User: How does a nanobody grip a helical surface where hydrophobic patches lie among acidic and basic side chains, so that a charge attracted by one neighbour may be repelled by the next? The target is a FliG C-terminal domain-containing flagellar motor switch protein from a Syntrophobacteraceae bacterium.

Target: MQNEDDPNTQSETQSPASKVREVEKLASRLLEMSVNEKIKLAMLGDAEARRLLVRDSNRLVQMAILENPRLTDNEIISMANSRSTPEEMLRAIAGNRYWCRTYAVRLALVKNPKTPPSLALRMVGGLVSSDLKLLSNSKSISPAVAHQAKKLAFKNK

Starting nanobody: QVQLVESGGGLVQAGDSLRLSCAASGLTGGNYVMGWFRQAPGREREFVASIDWRSGDTYGTDSVKGRFAISRDNAKNTMYLQMNSLKPEDTAVYYCAAAAVTRDGFVKLYWGQGTQVTVSS

Advisor: It has to match both shape and charge. Here the binder's framework residues Phe37 and Phe47 cover target Val35 and Leu60, CDR2 meets target Arg59, Glu88 and Arg91, and CDR3 reaches target Tyr98 and Trp99. All structures and outcomes are predictions about the interface, untested by experiment. Numbering is sequential along each chain, not an antibody scheme. Each step is compared with the template, the best design so far.

User: What does Phe106Met do in CDR3?

Advisor: It is predicted to be deleterious. Phenylalanine rests against target Asn96, Tyr98 and Trp99, whereas methionine only grazes Asn96. A new contact between binder Val101 and target Ala92 apparently cannot make up for the lost ring.

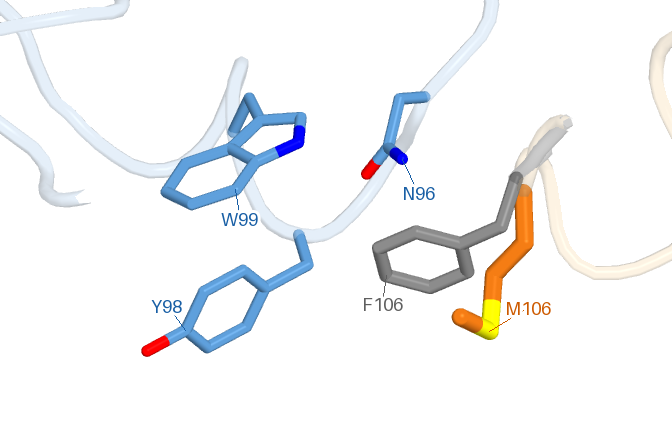
Phe106Met beside target Asn96, Tyr98 and Trp99, with the old side chain gray, the new one orange and target residues blue. These views use one predicted model apiece and draw its polar contacts as dashes; the text goes by what most predictions agree on, which may be fewer bonds.

User: And Asp52Ser in CDR2?

Advisor: This change is predicted to be beneficial and enters the template. Aspartate forms a salt bridge with target Arg59 but lies near target Glu88; serine hydrogen-bonds to Glu88 instead. Binder Asn31 also gains a hydrogen bond to the Glu88 backbone, and binder Lys108 meets target Glu67. Together these gains plausibly outweigh the lost bridge.

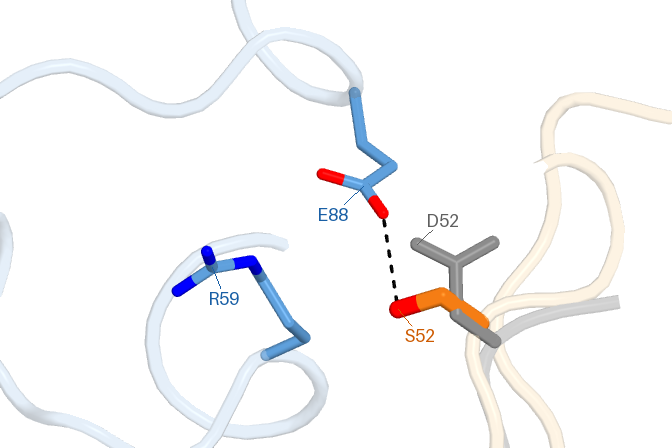
Asp52Ser with target Arg59 and Glu88.

User: What about Ser50Thr, Ser52Glu and Arg54Gly in CDR2, with Phe106Tyr?

Advisor: The set is predicted to be strongly deleterious. In the template these positions touch target Leu60, Glu88, Arg91 and the aromatic patch. The variant cannot be placed reliably, and no single change can be blamed.

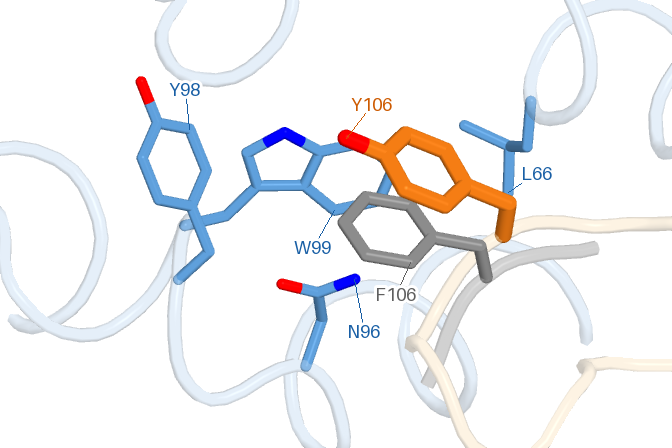
Phe106Tyr overlaid on the template's pose, near target Leu66, Asn96, Tyr98 and Trp99.

User: Does Asp104Arg in CDR3 matter?

Advisor: It is predicted to be neutral, so the template keeps aspartate. Either side chain merely brushes target Asn96, probably too peripheral for the charge reversal to count.

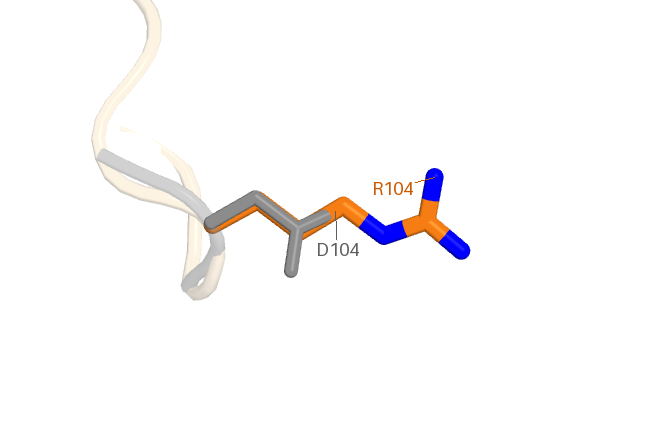
Asp104Arg, with no target residue close enough to draw.

User: How does Lys108Tyr in CDR3 fare?

Advisor: The prediction is strongly deleterious. Lysine lies against target Glu67, and with tyrosine no dependable binding arrangement emerges. A flexible, positive side chain may suit that acidic neighbour better.

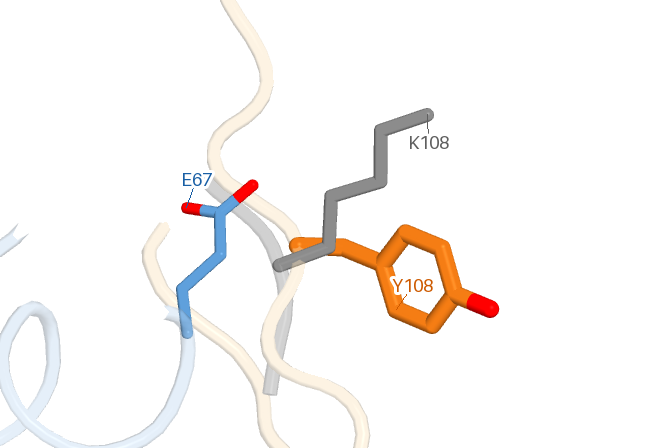
Lys108Tyr overlaid on the template's pose, beside target Glu67.

User: And next door, Val107Tyr?

Advisor: It too is predicted to be strongly deleterious. Tyrosine keeps valine's contacts with target Met63 and Leu66 and adds Glu88 and Ala92. However, binder Ala99 leaves Met63, and binder Gly105 loses its backbone hydrogen bond to target Asn96. The bulky ring seems to displace the surrounding loop.

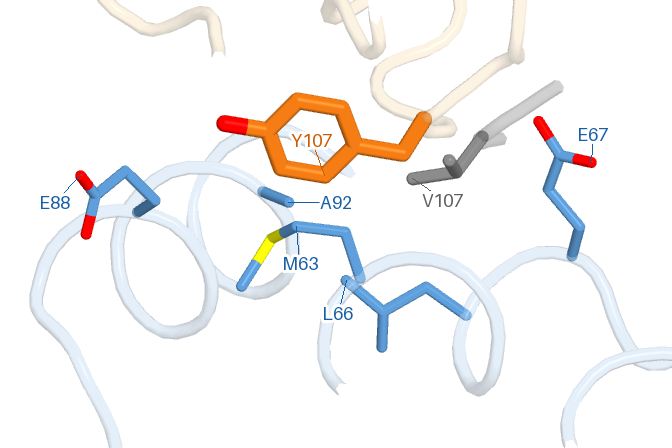
Val107Tyr among target Met63, Leu66, Glu67, Glu88 and Ala92.

User: What follows from Asn31Thr and Val33Ala in CDR1, plus Ser50Ala and Tyr59Val in CDR2?

Advisor: Together they are predicted to be strongly deleterious, leaving the binder's placement uncertain. The original residues hydrogen-bond to target Glu88 and Ser57 and cover Arg59 and Leu60. Which change matters most is unresolved.

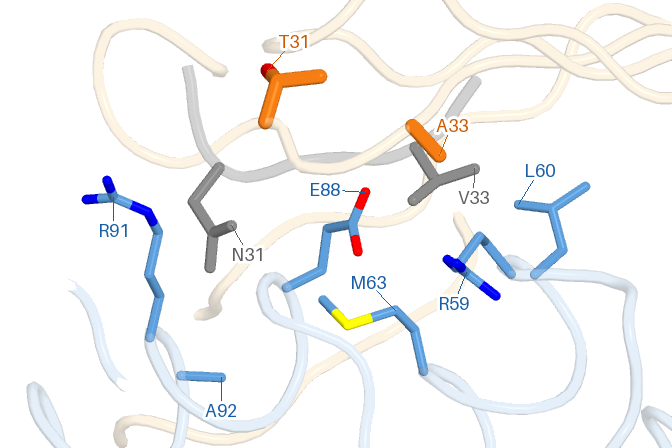
Val33Ala and Asn31Thr overlaid on the template's pose, near target Arg59, Leu60, Glu88 and Arg91.

User: How about Val33Thr, Gly35Arg, Ser55Asp and Gly105Tyr, across the three CDRs?

Advisor: This step is predicted to be strongly deleterious and yields no trustworthy complex. In the template, Val33 and, faintly, Gly35 touch target Leu60, Gly105 bonds to target Asn96, and Ser55 has no steady partner. Large replacements for the glycines may not fit, though neither is tested alone.

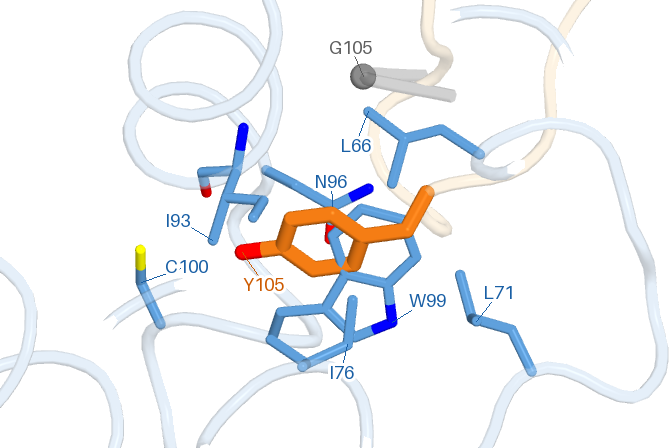
Gly105Tyr overlaid on the template's pose, near target Leu66, Ile93, Asn96 and Trp99.

User: What does Phe106Leu give?

Advisor: A strongly deleterious prediction, with no reliable docking. Leucine is hydrophobic but lacks the flat ring that meets target Tyr98 and Trp99, suggesting that greasiness alone is insufficient.

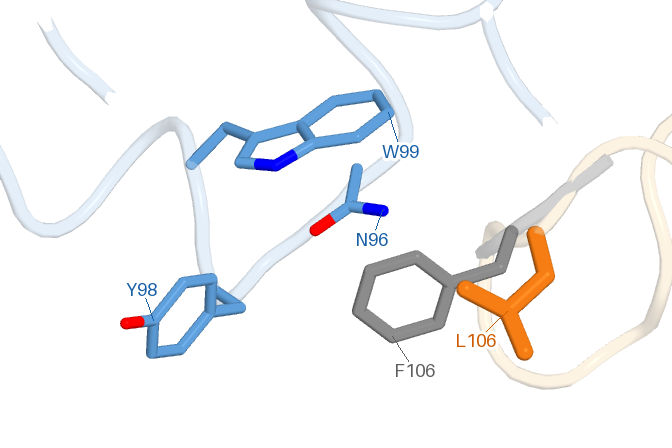
Phe106Leu with target Asn96, Tyr98 and Trp99.

User: And Asn31Tyr?

Advisor: Tyrosine is predicted to be strongly deleterious. Asparagine bonds to the backbone of target Glu88 and leans on Arg91, while the variant has no well-defined position. The ring probably cannot reproduce that short polar link.

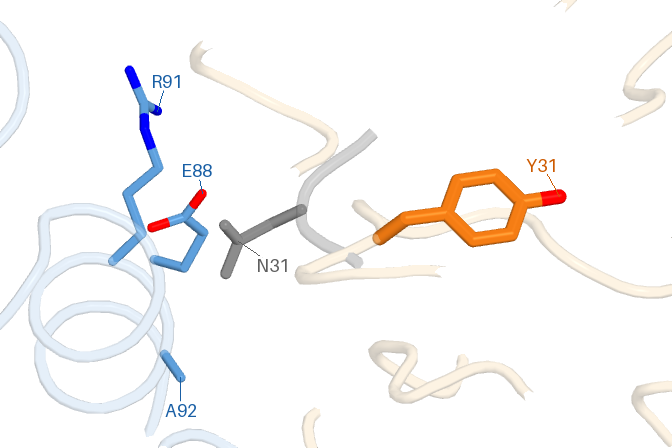
Asn31Tyr overlaid on the template's pose, near target Glu88, Arg91 and Ala92.

User: What about the smaller Asn31Ala?

Advisor: That is also predicted to be strongly deleterious, again without a credible placement. Since large and small replacements both suffer, asparagine's hydrogen bond is likely what matters.

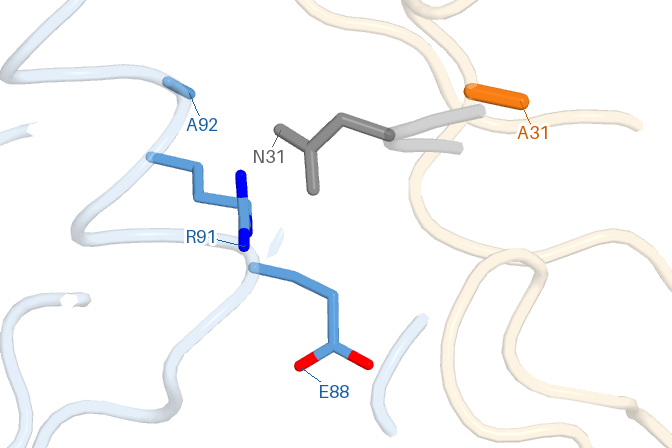
Asn31Ala overlaid on the template's pose, near target Glu88, Arg91 and Ala92.

User: Suppose Val33Gly accompanies Ala99Leu, Val107Tyr and Lys108Arg in CDR3?

Advisor: The combination is predicted to be strongly deleterious. The template residues touch target Arg59, Leu60, Met63, Leu66 and Glu67; the variant's contacts are too uncertain to read. Val107Tyr is unfavorable alone and may contribute.

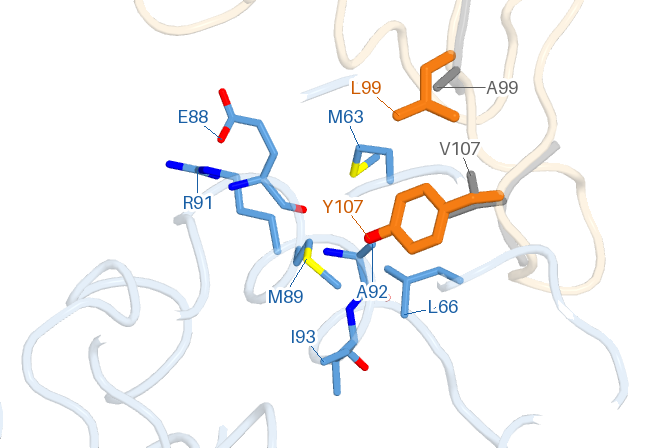
Val107Tyr and Ala99Leu overlaid on the template's pose, near target Met63, Leu66, Glu88 and Ala92.

User: What happens with Arg54Thr?

Advisor: It is predicted to be strongly deleterious. Binder Arg54 lies against target Arg91 despite their like charges. Threonine touches target Glu87 instead, and binder Tyr59 loses its hydrogen bond to target Ser57. Arginine's long reach may be worth more than the repulsion costs.

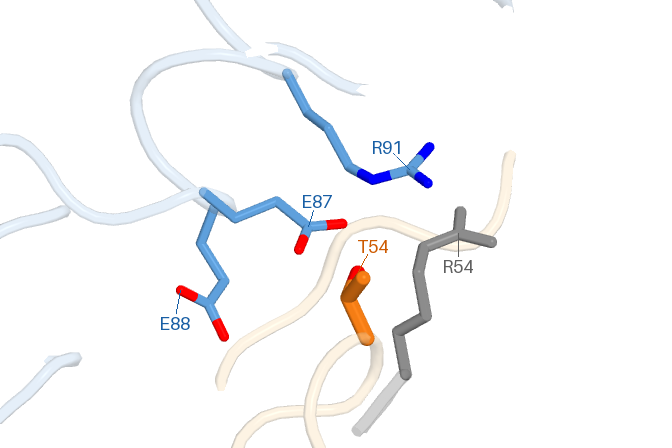
Arg54Thr with target Glu87, Glu88 and Arg91.

User: And Phe106Trp?

Advisor: Tryptophan is predicted to be beneficial and joins the template. Its target partners remain Asn96, Tyr98 and Trp99, so the contacts alone do not explain the gain. The broader ring may cover them more fully.

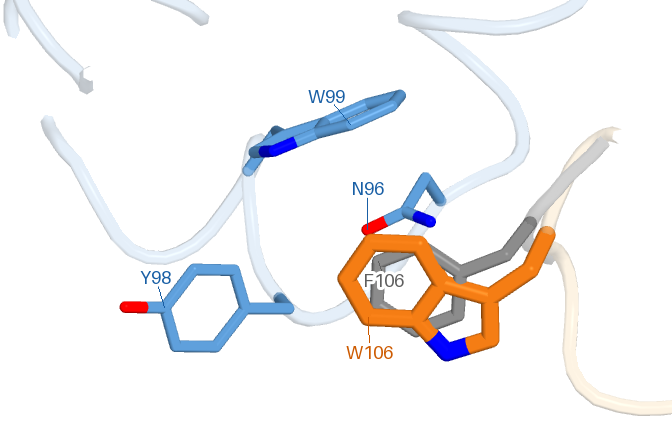
Phe106Trp with target Asn96, Tyr98 and Trp99.

User: What of Ser50His and Ser52Glu in CDR2, with Val101Gln and Asp104Arg in CDR3?

Advisor: This set is predicted to be beneficial, and all four changes carry forward. His50 keeps the contact with target Leu60 and adds a hydrogen bond to the backbone of Arg59. Glu52 trades serine's hydrogen bond for a salt bridge to Arg59, despite lying near target Glu88. Gln101 bonds to the backbone of target Ala92, which valine only touches. Arg104 skims target Gly95, Asn96 and Arg97, while binder Val107 loses target Met63. The new polar links may explain the gain, but none is isolated.

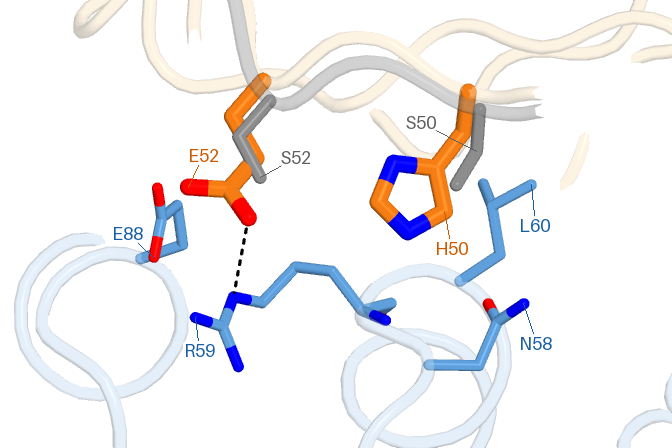
Ser50His and Ser52Glu with target Asn58, Arg59, Leu60 and Glu88.

User: And Val33Leu with Ala99Trp, Trp106Leu and Leu109Asn in CDR3?

Advisor: These are predicted to be strongly deleterious, with no convincing bound arrangement. They add bulk beside target Leu60 and Met63, remove the ring facing Trp99, and put a polar group where leucine meets target Ile39 and Ala64. Any of these could contribute.

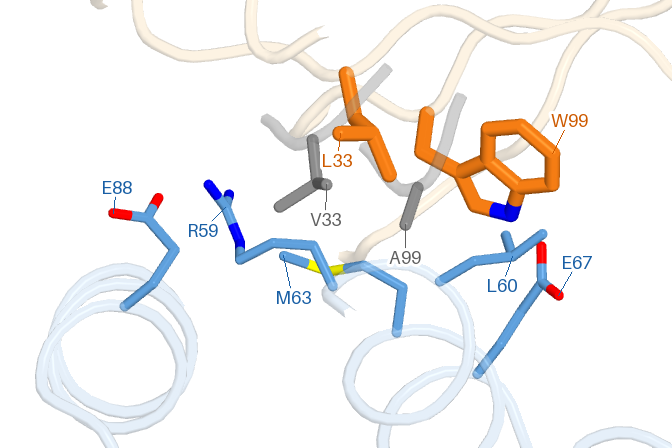
Val33Leu and Ala99Trp with target Arg59, Leu60, Met63, Glu67 and Glu88.

User: Which design comes out best overall?

Advisor: The one carrying Ser50His, Asp52Glu, Val101Gln, Asp104Arg and Phe106Trp. Its interface is confidently modelled and predicted to be far better than the starting one.

Final nanobody: QVQLVESGGGLVQAGDSLRLSCAASGLTGGNYVMGWFRQAPGREREFVAHIEWRSGDTYGTDSVKGRFAISRDNAKNTMYLQMNSLKPEDTAVYYCAAAAQTRRGWVKLYWGQGTQVTVSS

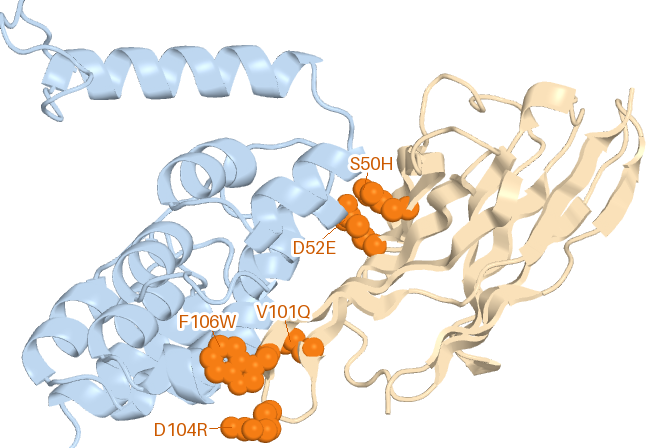
The whole final complex, target pale blue and binder pale orange, with side chains that differ from the start as orange spheres.

User: So what does this target want from a binder?

Advisor: The predictions favor a broad aromatic at binder position 106, preferably tryptophan, against target Tyr98 and Trp99. They also favor keeping binder Asn31 for its hydrogen bond, long Arg54, compact Val107, and Lys108 beside target Glu67. Binder Val33, Phe37, Phe47 and Leu109 cover the hydrophobic surface, though none is tested alone, and polar His50, Glu52 and Gln101 are supported only as part of a group. Position 104 tolerates either charge.

The predictions disfavor methionine or leucine at 106, tyrosine at 107 or 108, and shortening Arg54 merely to remove a like-charge pair. Bulk at binder Gly35, Ala99 or Gly105 also looks risky, although that evidence comes only from combined changes.